Q: What is the target?

A: It is an OmpA-like domain-containing protein from Burkholderiaceae, possibly just one domain of it.

Q: Here is the target sequence: MHKYLTPLLLALSNSSFACTASENFDIYFPANSSTVPNAEIVRLTNWIIDQQITYANHTTDEATLVSGHAEEAEHQASKLARSRLEAGRTLLEQLGFLRGTVKTSARVYSHGDVDNGRRVEISFEPDCPNKCCTGK

And here is the starting design, a 76-residue minibinder: RRNRRFSGSEKEMIRRLLKIFKVLKENNFSELEELLNKALKKIKKNGASPRVLKKILKADDKFSDDDDFFDEIEER

Here is the predicted structure of the unmutated complex.
């Protein structure tokens, strides 16, 4: 039952000294809601702790990308995407994740464009003290 | 039995963890103790004693990020 941790461990064990492309996380929402469910707050918190431990020695001058998303069938989808963005950004700030530049966007998806457009997408590329996270 | 001293990087991670758990506590998350224990195991491979866990769970807003908190949790 811990199969979901194995992919994360494989990502963490990938210290091949190629630059880490990005770390990504999705906060999911119920339909027509911009309230982050408690279960998602717990899941996000665990992910944030993993990132803080993994990248404790990295600088914070890399941008964090935060994108709010909605599906076109949702009520007031454009406003909902922006509300989700703000909810996600506020939560990330409260949890102490946002320490550098933050870039934001909001997007509405048509049917079939993505599997689940009711989300906030978080992405950052860890900055390394050398050019490719090699300890140089 | 005595808690091992925390390194400077471990102390900083625990300070960040305390801010996170304040938010979780204010929102009444049901699995707070389990999440805290898991995080401490990641920060300090062997985890922390039950006494340290209890003190961190009770650490509301009285501790700054200063040495007083760590002096308390590092002592017997």
């Amino acid at each position: 039952m811990h199969k979901y941790l194995t992919p994360l461990l494989l990502a963490l064990s990938n210290s091949s000294f190629a630059c880490t492309a990005s770390e990504n996380f999705d906060i999911y929402f119920p339909a027509n809601s911009s309230t982050v469910p408690n279960a998602e707050i717990v899941r996000l918190t665990n992910w944030i702790i993993d990132q803080q431990i993994t990248y404790a020695n990295h600088t914070t001058d890399e941008a964090t990308l935060v994108s709010g998303h909605a599906e076109e069938a949702e009520h007031q989808a454009s406003k909902l995407a922006r509300s989700r963005l703000e909810a996600g950004r506020t939560l990330l700030e409260q949890l102490g994740f946002l320490r550098g530049t933050v870039k934001t966007s909001a997007r509405v998806y048509s049917h079939g464009d993505v599997d689940n457009g009711r989300r906030v997408e978080i992405s950052f590329e860890p900055d390394c003290p050398n050019k490719c996270c090699t300890g140089k | 039995r005595r808690n091992r001293r925390f390194s400077g990087s471990e102390k900083e991670m625990i300070r960040r963890l305390l801010k996170i758990f304040k938010v979780l506590k204010e929102n009444n998350f049901s699995e707070l103790e389990e999440l805290l224990n898991k995080a401490l195991k990641k920060i300090k491979k062997n985890g922390a004693s039950p006494r340290v866990l209890k003190k961190i769970l009770k650490a509301d807003d009285k501790f700054s990020d200063d040495d007083d908190f760590f002096d308390e949790i590092e002592e017997r």

Where is the site?

A: It covers a helical stretch of the target from N38 to Y55, the following loop from A56 to T59, and Q94, L95, G96 and R99. Every structure and binding outcome here is a prediction from modeled complexes, with nothing measured.

Q: Trial 1 makes the binder substitutions I20->S + L24->D. What happens?

A: Both sit in helix 1. The starting design, our current lead, has no reliable placement on the target, so its contacts are unknown. Predicted binding is weaker. The variant is not reliably placed either, though losing two hydrophobic side chains may cost packing.

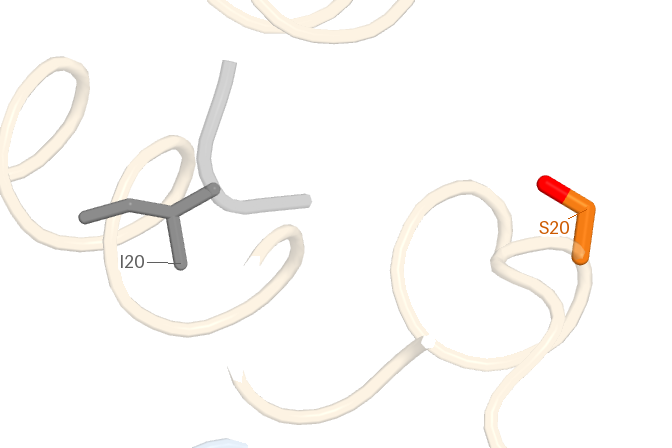
I20->S, with the old binder laid onto the new pose and the old side chain gray, the new orange; target residues, blue in close-ups, are too distant to appear here. Here and below, any dashes link polar atoms that lie close in one sampled model; the text goes by what most predictions agree on, which may be fewer bonds.

Q: What about trial 2, R16->Q + A39->V?

A: Helix 1 loses a charge and helix 2 gains a branched side chain. The pair ranks lower, with no dependable pose to explain why.

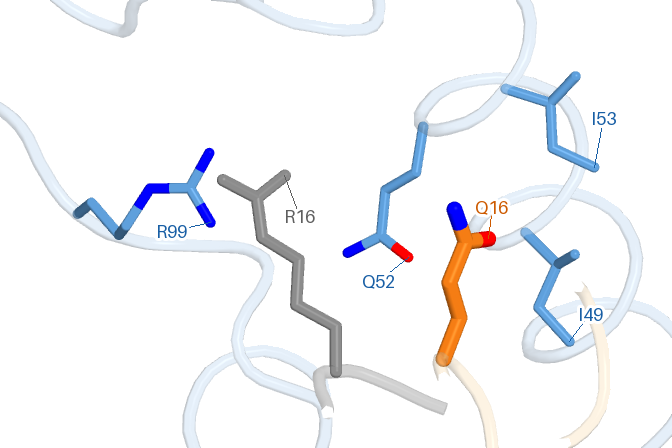
R16->Q beside target I49, Q52, I53 and R99.

Q: Trial 3 is V23->S + L35->Q. How does it fare?

A: A hydrophobic residue in each helix turns polar, and the design comes out behind in the prediction. Its pose is uncertain, so lost hydrophobic packing is only a guess.

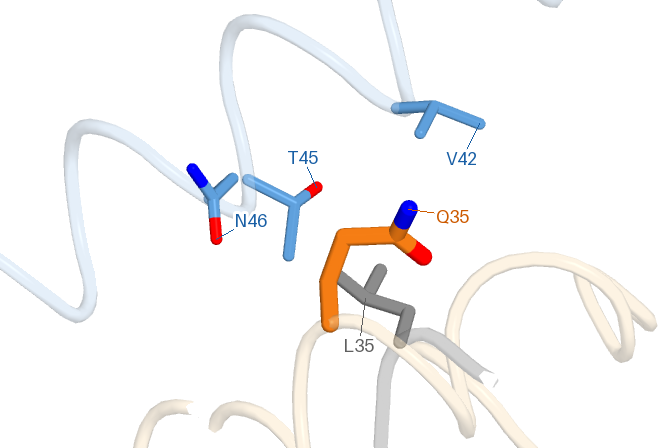
L35->Q with target V42, T45 and N46.

Q: And trial 4, L24->A + I43->F?

A: This trims a side chain in helix 1 and adds an aromatic ring in helix 2. It is computed to be unfavorable, with no trustworthy contacts to interpret.

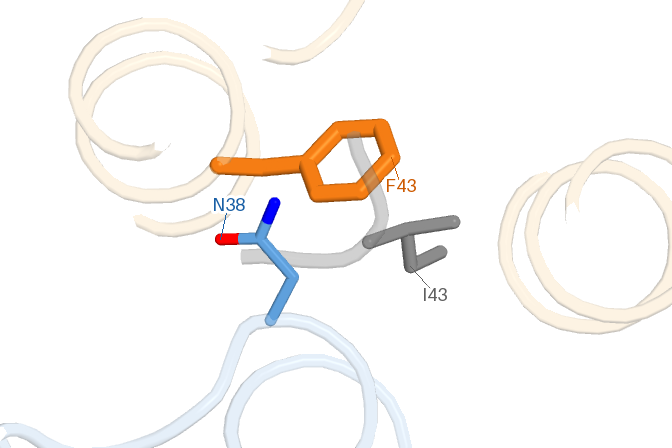
I43->F near target N38, with the old binder overlaid on the new pose.

Q: What does I20->G + K42->E do in trial 5?

A: It removes a side chain in helix 1 and reverses a charge in helix 2. Predicted binding weakens. The placement stays unclear, although glycine could loosen the helix.

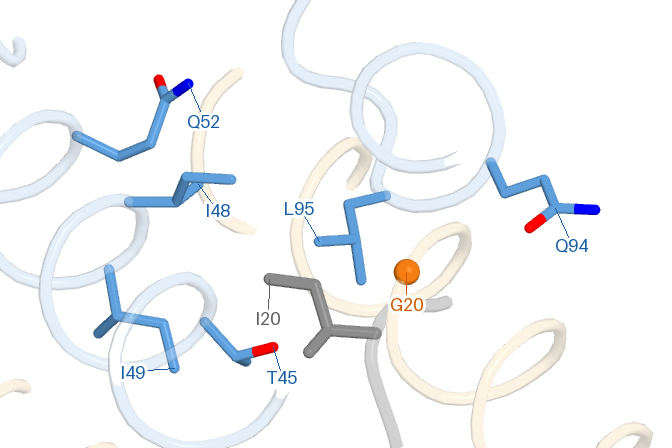
I20->G among target T45, I48, I49, Q52, Q94 and L95.

Q: How about trial 6, A39->R + K42->M?

A: In effect, a positive charge moves one turn along helix 2. The variant ranks lower, and its unsettled pose offers no reason.

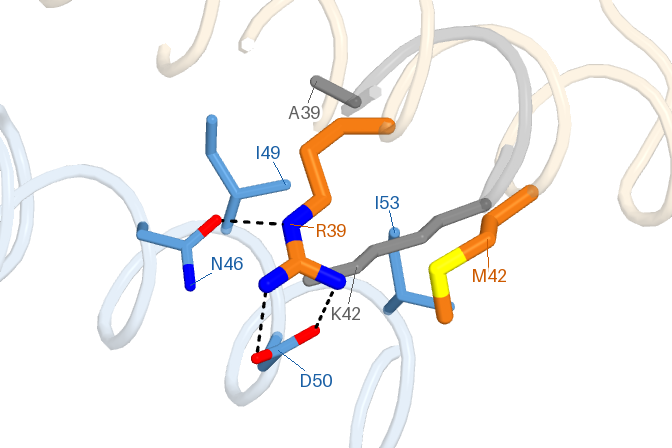
A39->R + K42->M with target N46, I49, D50 and I53.

Q: Trial 7 brings F29->Q + A39->I. What follows?

A: A binder loop loses an aromatic ring while helix 2 gains bulk. The prediction puts this behind the current lead, again without a credible pose.

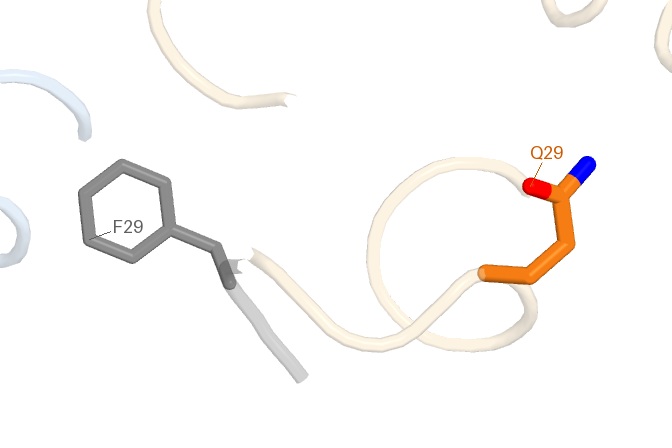
F29->Q, with the old binder laid onto the new pose and no target residue close enough to draw.

Q: And I20->N + F29->M in trial 8?

A: Helix 1 gains a polar amide, and the loop's ring becomes a flexible chain. Predicted binding is weaker, for reasons the model leaves open.

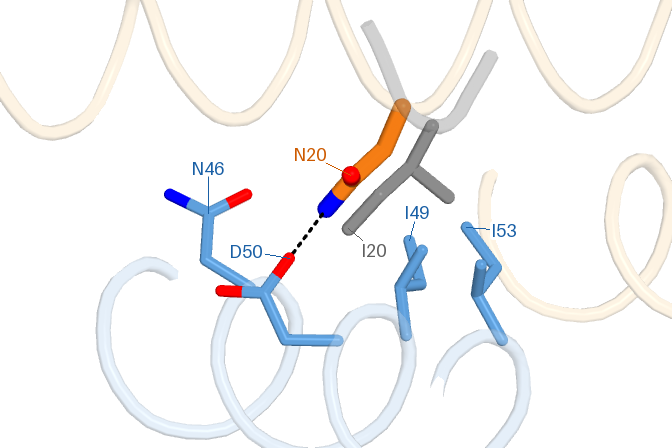
I20->N near target N46, I49, D50 and I53, with the old binder superimposed on the new pose.

Q: What of trial 9, F29->L + I43->M?

A: The loop and helix 2 positions both stay hydrophobic. The pair is computed to be unfavorable. Side-chain shape may matter, but there is no firm pose to confirm it.

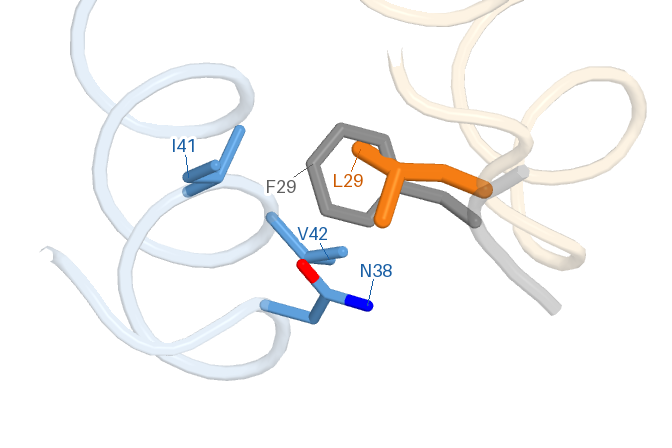
F29->L beside target N38, I41 and V42.

Q: Where does trial 10, I20->N + L24->V, land?

A: One helix 1 residue turns polar and another shrinks. It ranks lower, and its contacts remain unresolved.

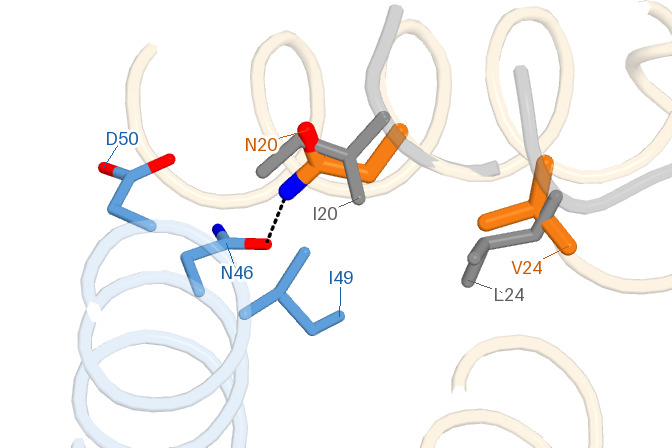
I20->N + L24->V near target N46, I49 and D50, with the old binder overlaid on the new pose.

Q: Trial 11 is M13->N + A39->W. What is the result?

A: Helix 1 trades methionine for an amide, and helix 2 gains a large ring. This comes out behind in the prediction, with no reliable interface to account for it.

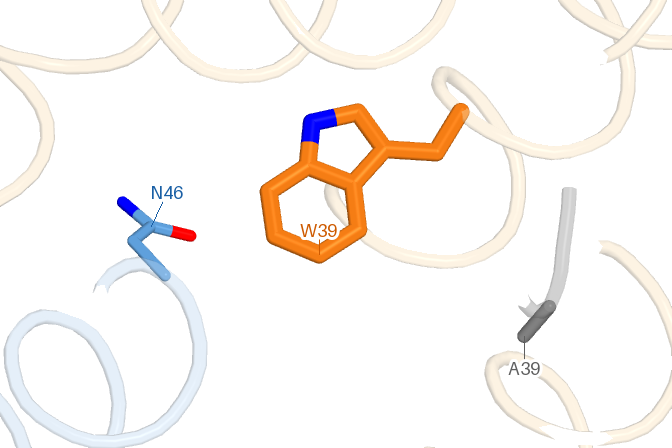
A39->W near target N46, with the old binder laid onto the new pose.

Q: How about trial 12, E12->R + L17->I?

A: In helix 1, a charge reverses and a leucine becomes its isomer; neither old residue has known contacts. Predicted binding is stronger, and this becomes the current lead, now with a confident pose. Binder R12 hydrogen-bonds to the backbone of target A56 and rests against target T59, while binder I17 meets target I49. Arginine's reach and isoleucine's hydrophobic fit may both help, but their effects cannot be separated.

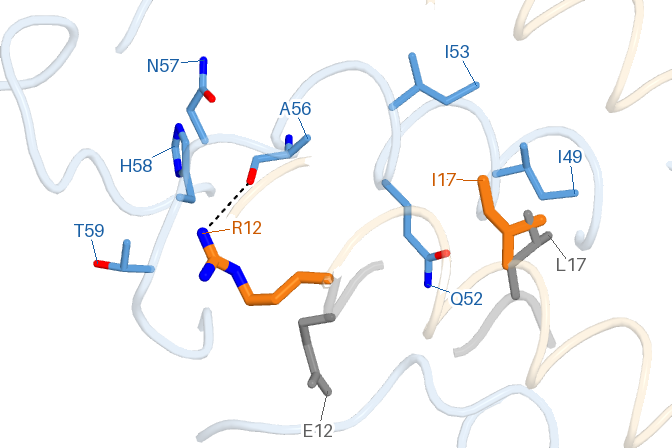
E12->R + L17->I with target I49, Q52, I53 and A56 through T59, the old binder overlaid on the new pose.

Q: What does K42->T + I43->V do in trial 13?

A: In helix 2, binder K42 hydrogen-bonds to the side chain and backbone of target N46 and forms a salt bridge with target D50. Binder I43 lies against target I53. The variant ranks far lower and no longer has a dependable pose. Threonine lacks lysine's length and charge, and valine is smaller than isoleucine, so either may remove an anchor.

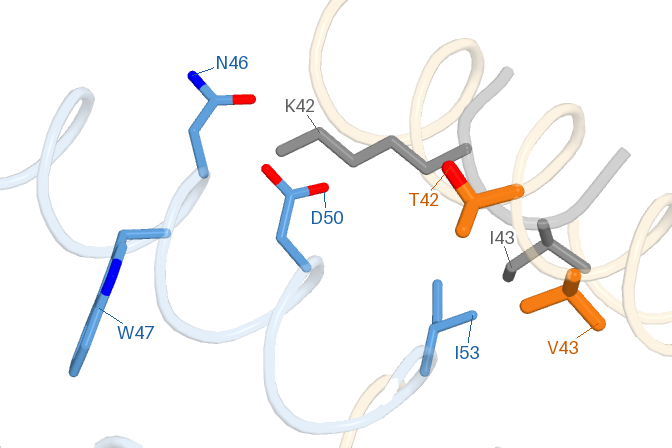
K42->T + I43->V beside target N46, W47, D50 and I53.

Q: And trial 14, K38->A + N46->K?

A: Both are in helix 2, where binder K38 touches target N46 and the binder's own N46 touches target I53. The pair is computed to be favorable and joins the current lead. Binder A38 only grazes target N46, binder K46 keeps the contact with target I53, and binder K42 now reaches that isoleucine too. The helix may sit better, though neither substitution can take sole credit.

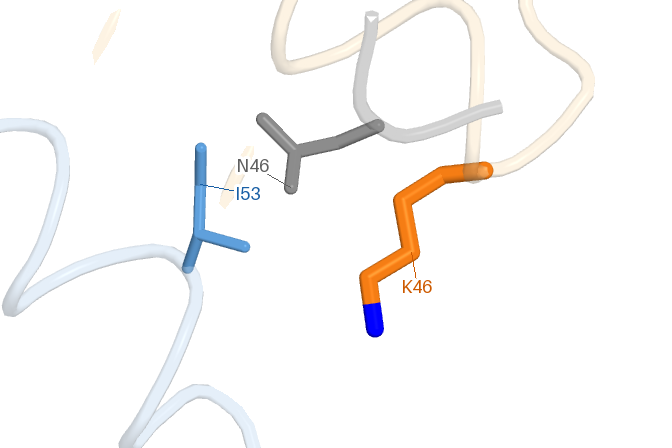
Binder N46->K beside target I53, with the old binder superimposed on the new pose.

Q: Trial 15 makes I20->V + L35->V. How does it compare?

A: Binder I20 contacts target L95, and binder L35 sits against target V42 and T45. Predicted binding is weaker. Binder V20 retains target L95 and, along with binder L24, picks up target T45, but binder V35 merely brushes target V42, T45, N46 and I49. Looser packing at binder position 35 is a plausible cause, though it is not isolated.

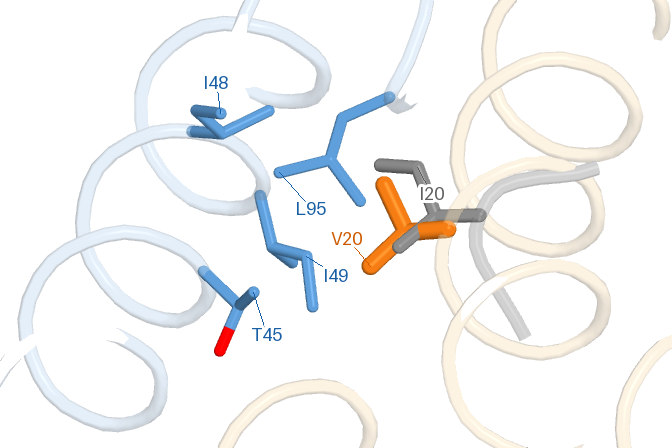
I20->V with target T45, I48, I49 and L95.

Q: What about R16->E + L35->V in trial 16?

A: Binder R16 lies against target Q52 and R99, close to the latter's like charge, and binder L35 meets target V42 and T45. The design comes out far behind in the prediction. Binder E16 keeps target Q52 and forms a salt bridge with target R99, and binder V35 keeps leucine's partners. However, binder R12 loses its hydrogen bond to target A56. The new charge pair may come at the cost of the fit along the target loop.

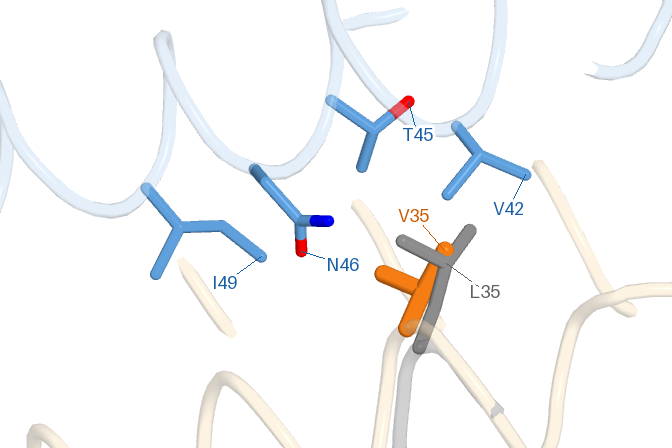
L35->V beside target V42, T45, I49 and N46.

Q: Trial 17 combines R16->E + I20->V. What happens?

A: In the current lead, binder R16 touches target Q52 and R99, and binder I20 touches target L95. This is computed to be strongly unfavorable, and the placement becomes uncertain. No contacts explain it, but both pairs containing E16 fare poorly, which casts suspicion on the glutamate.

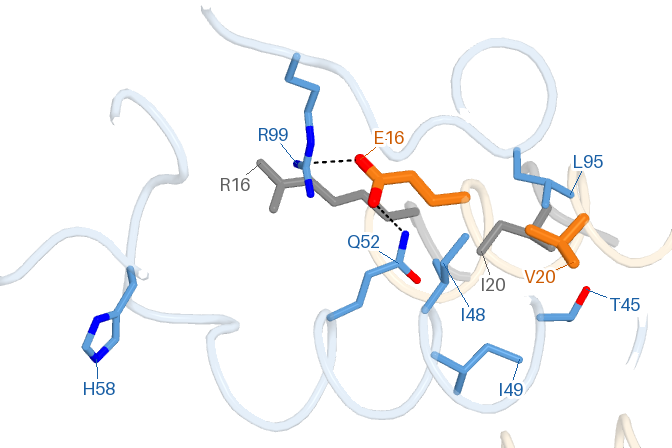
R16->E + I20->V among target T45, I48, I49, Q52, H58, L95 and R99.

Q: And trial 18, R16->S + V23->Q?

A: Binder R16 again starts against target Q52 and R99, with binder V23 against target Q94. Predicted binding is much weaker. Binder S16 hydrogen-bonds to target Q52 but does not reach target R99, binder Q23 stays on target Q94, and binder F21 loses contact with target I49. A new hydrogen bond apparently does not repay the lost packing, whichever substitution is responsible.

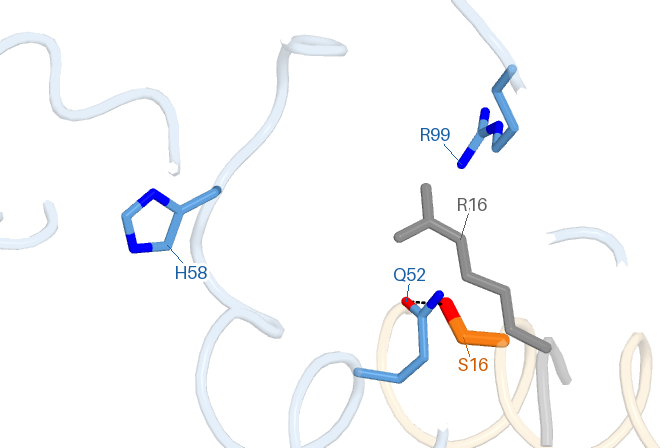
R16->S with target Q52, H58 and R99.

Q: How does I20->V + A48->H fare in trial 19?

A: Binder I20 rests on target L95, while binder A48, in a loop, has no consistent target contact. The pair ranks higher and becomes the current lead. Binder V20 keeps target L95, and binder H48 lightly touches target I53. Such small contact changes explain little. Valine at position 20 appears in pairs that go both ways, so its own effect is unknown.

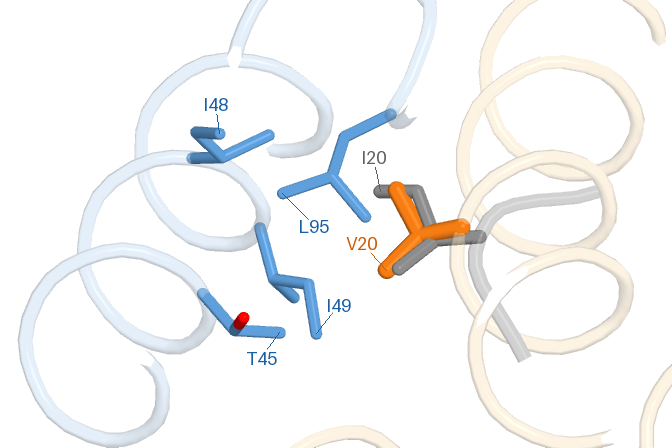
I20->V beside target T45, I48, I49 and L95.

Q: Which design is best overall?

A: The one from trial 19, carrying E12->R + L17->I + I20->V + K38->A + N46->K + A48->H. It ranks far higher than the start, and its predicted interface is confident.

Its sequence is: RRNRRFSGSEKRMIRRILKVFKVLKENNFSELEELLNAALKKIKKKGHSPRVLKKILKADDKFSDDDDFFDEIEER

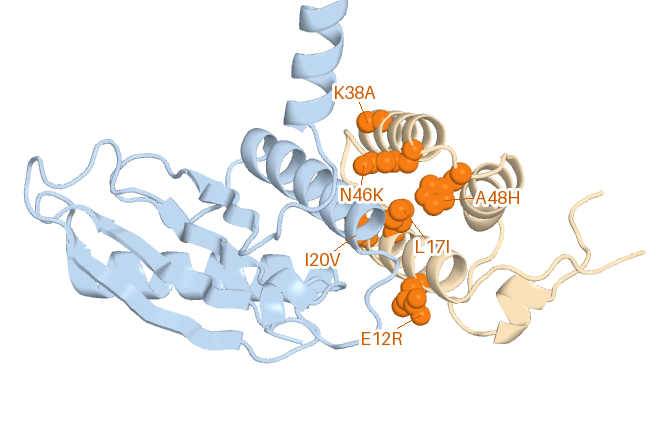
The whole final complex, with the target pale blue, the binder pale orange and side chains that differ from the start as orange spheres.

Q: What does this target want from a binder?

A: The predictions favor two helices that cover its exposed hydrophobic residues. Binder M13, I17, F21, A39, I43 and the long side chain of K46 cover target I49 and I53. Binder F29 and L35 meet the patch around target V42, and binder V20 and V23 meet target L95.

Around that surface, they favor long, positively charged side chains: binder R12 for the backbone of target A56, binder K42 for target N46 and D50, and binder R16 against target Q52, despite the nearby target R99.

Because the substitutions come in pairs, the cautions are inferences. The predictions argue against shortening or reversing the charge of binder R16 or K42, shrinking binder L35, enlarging binder A39, replacing binder F29 or I43, and putting polar residues at binder positions 20 and 23.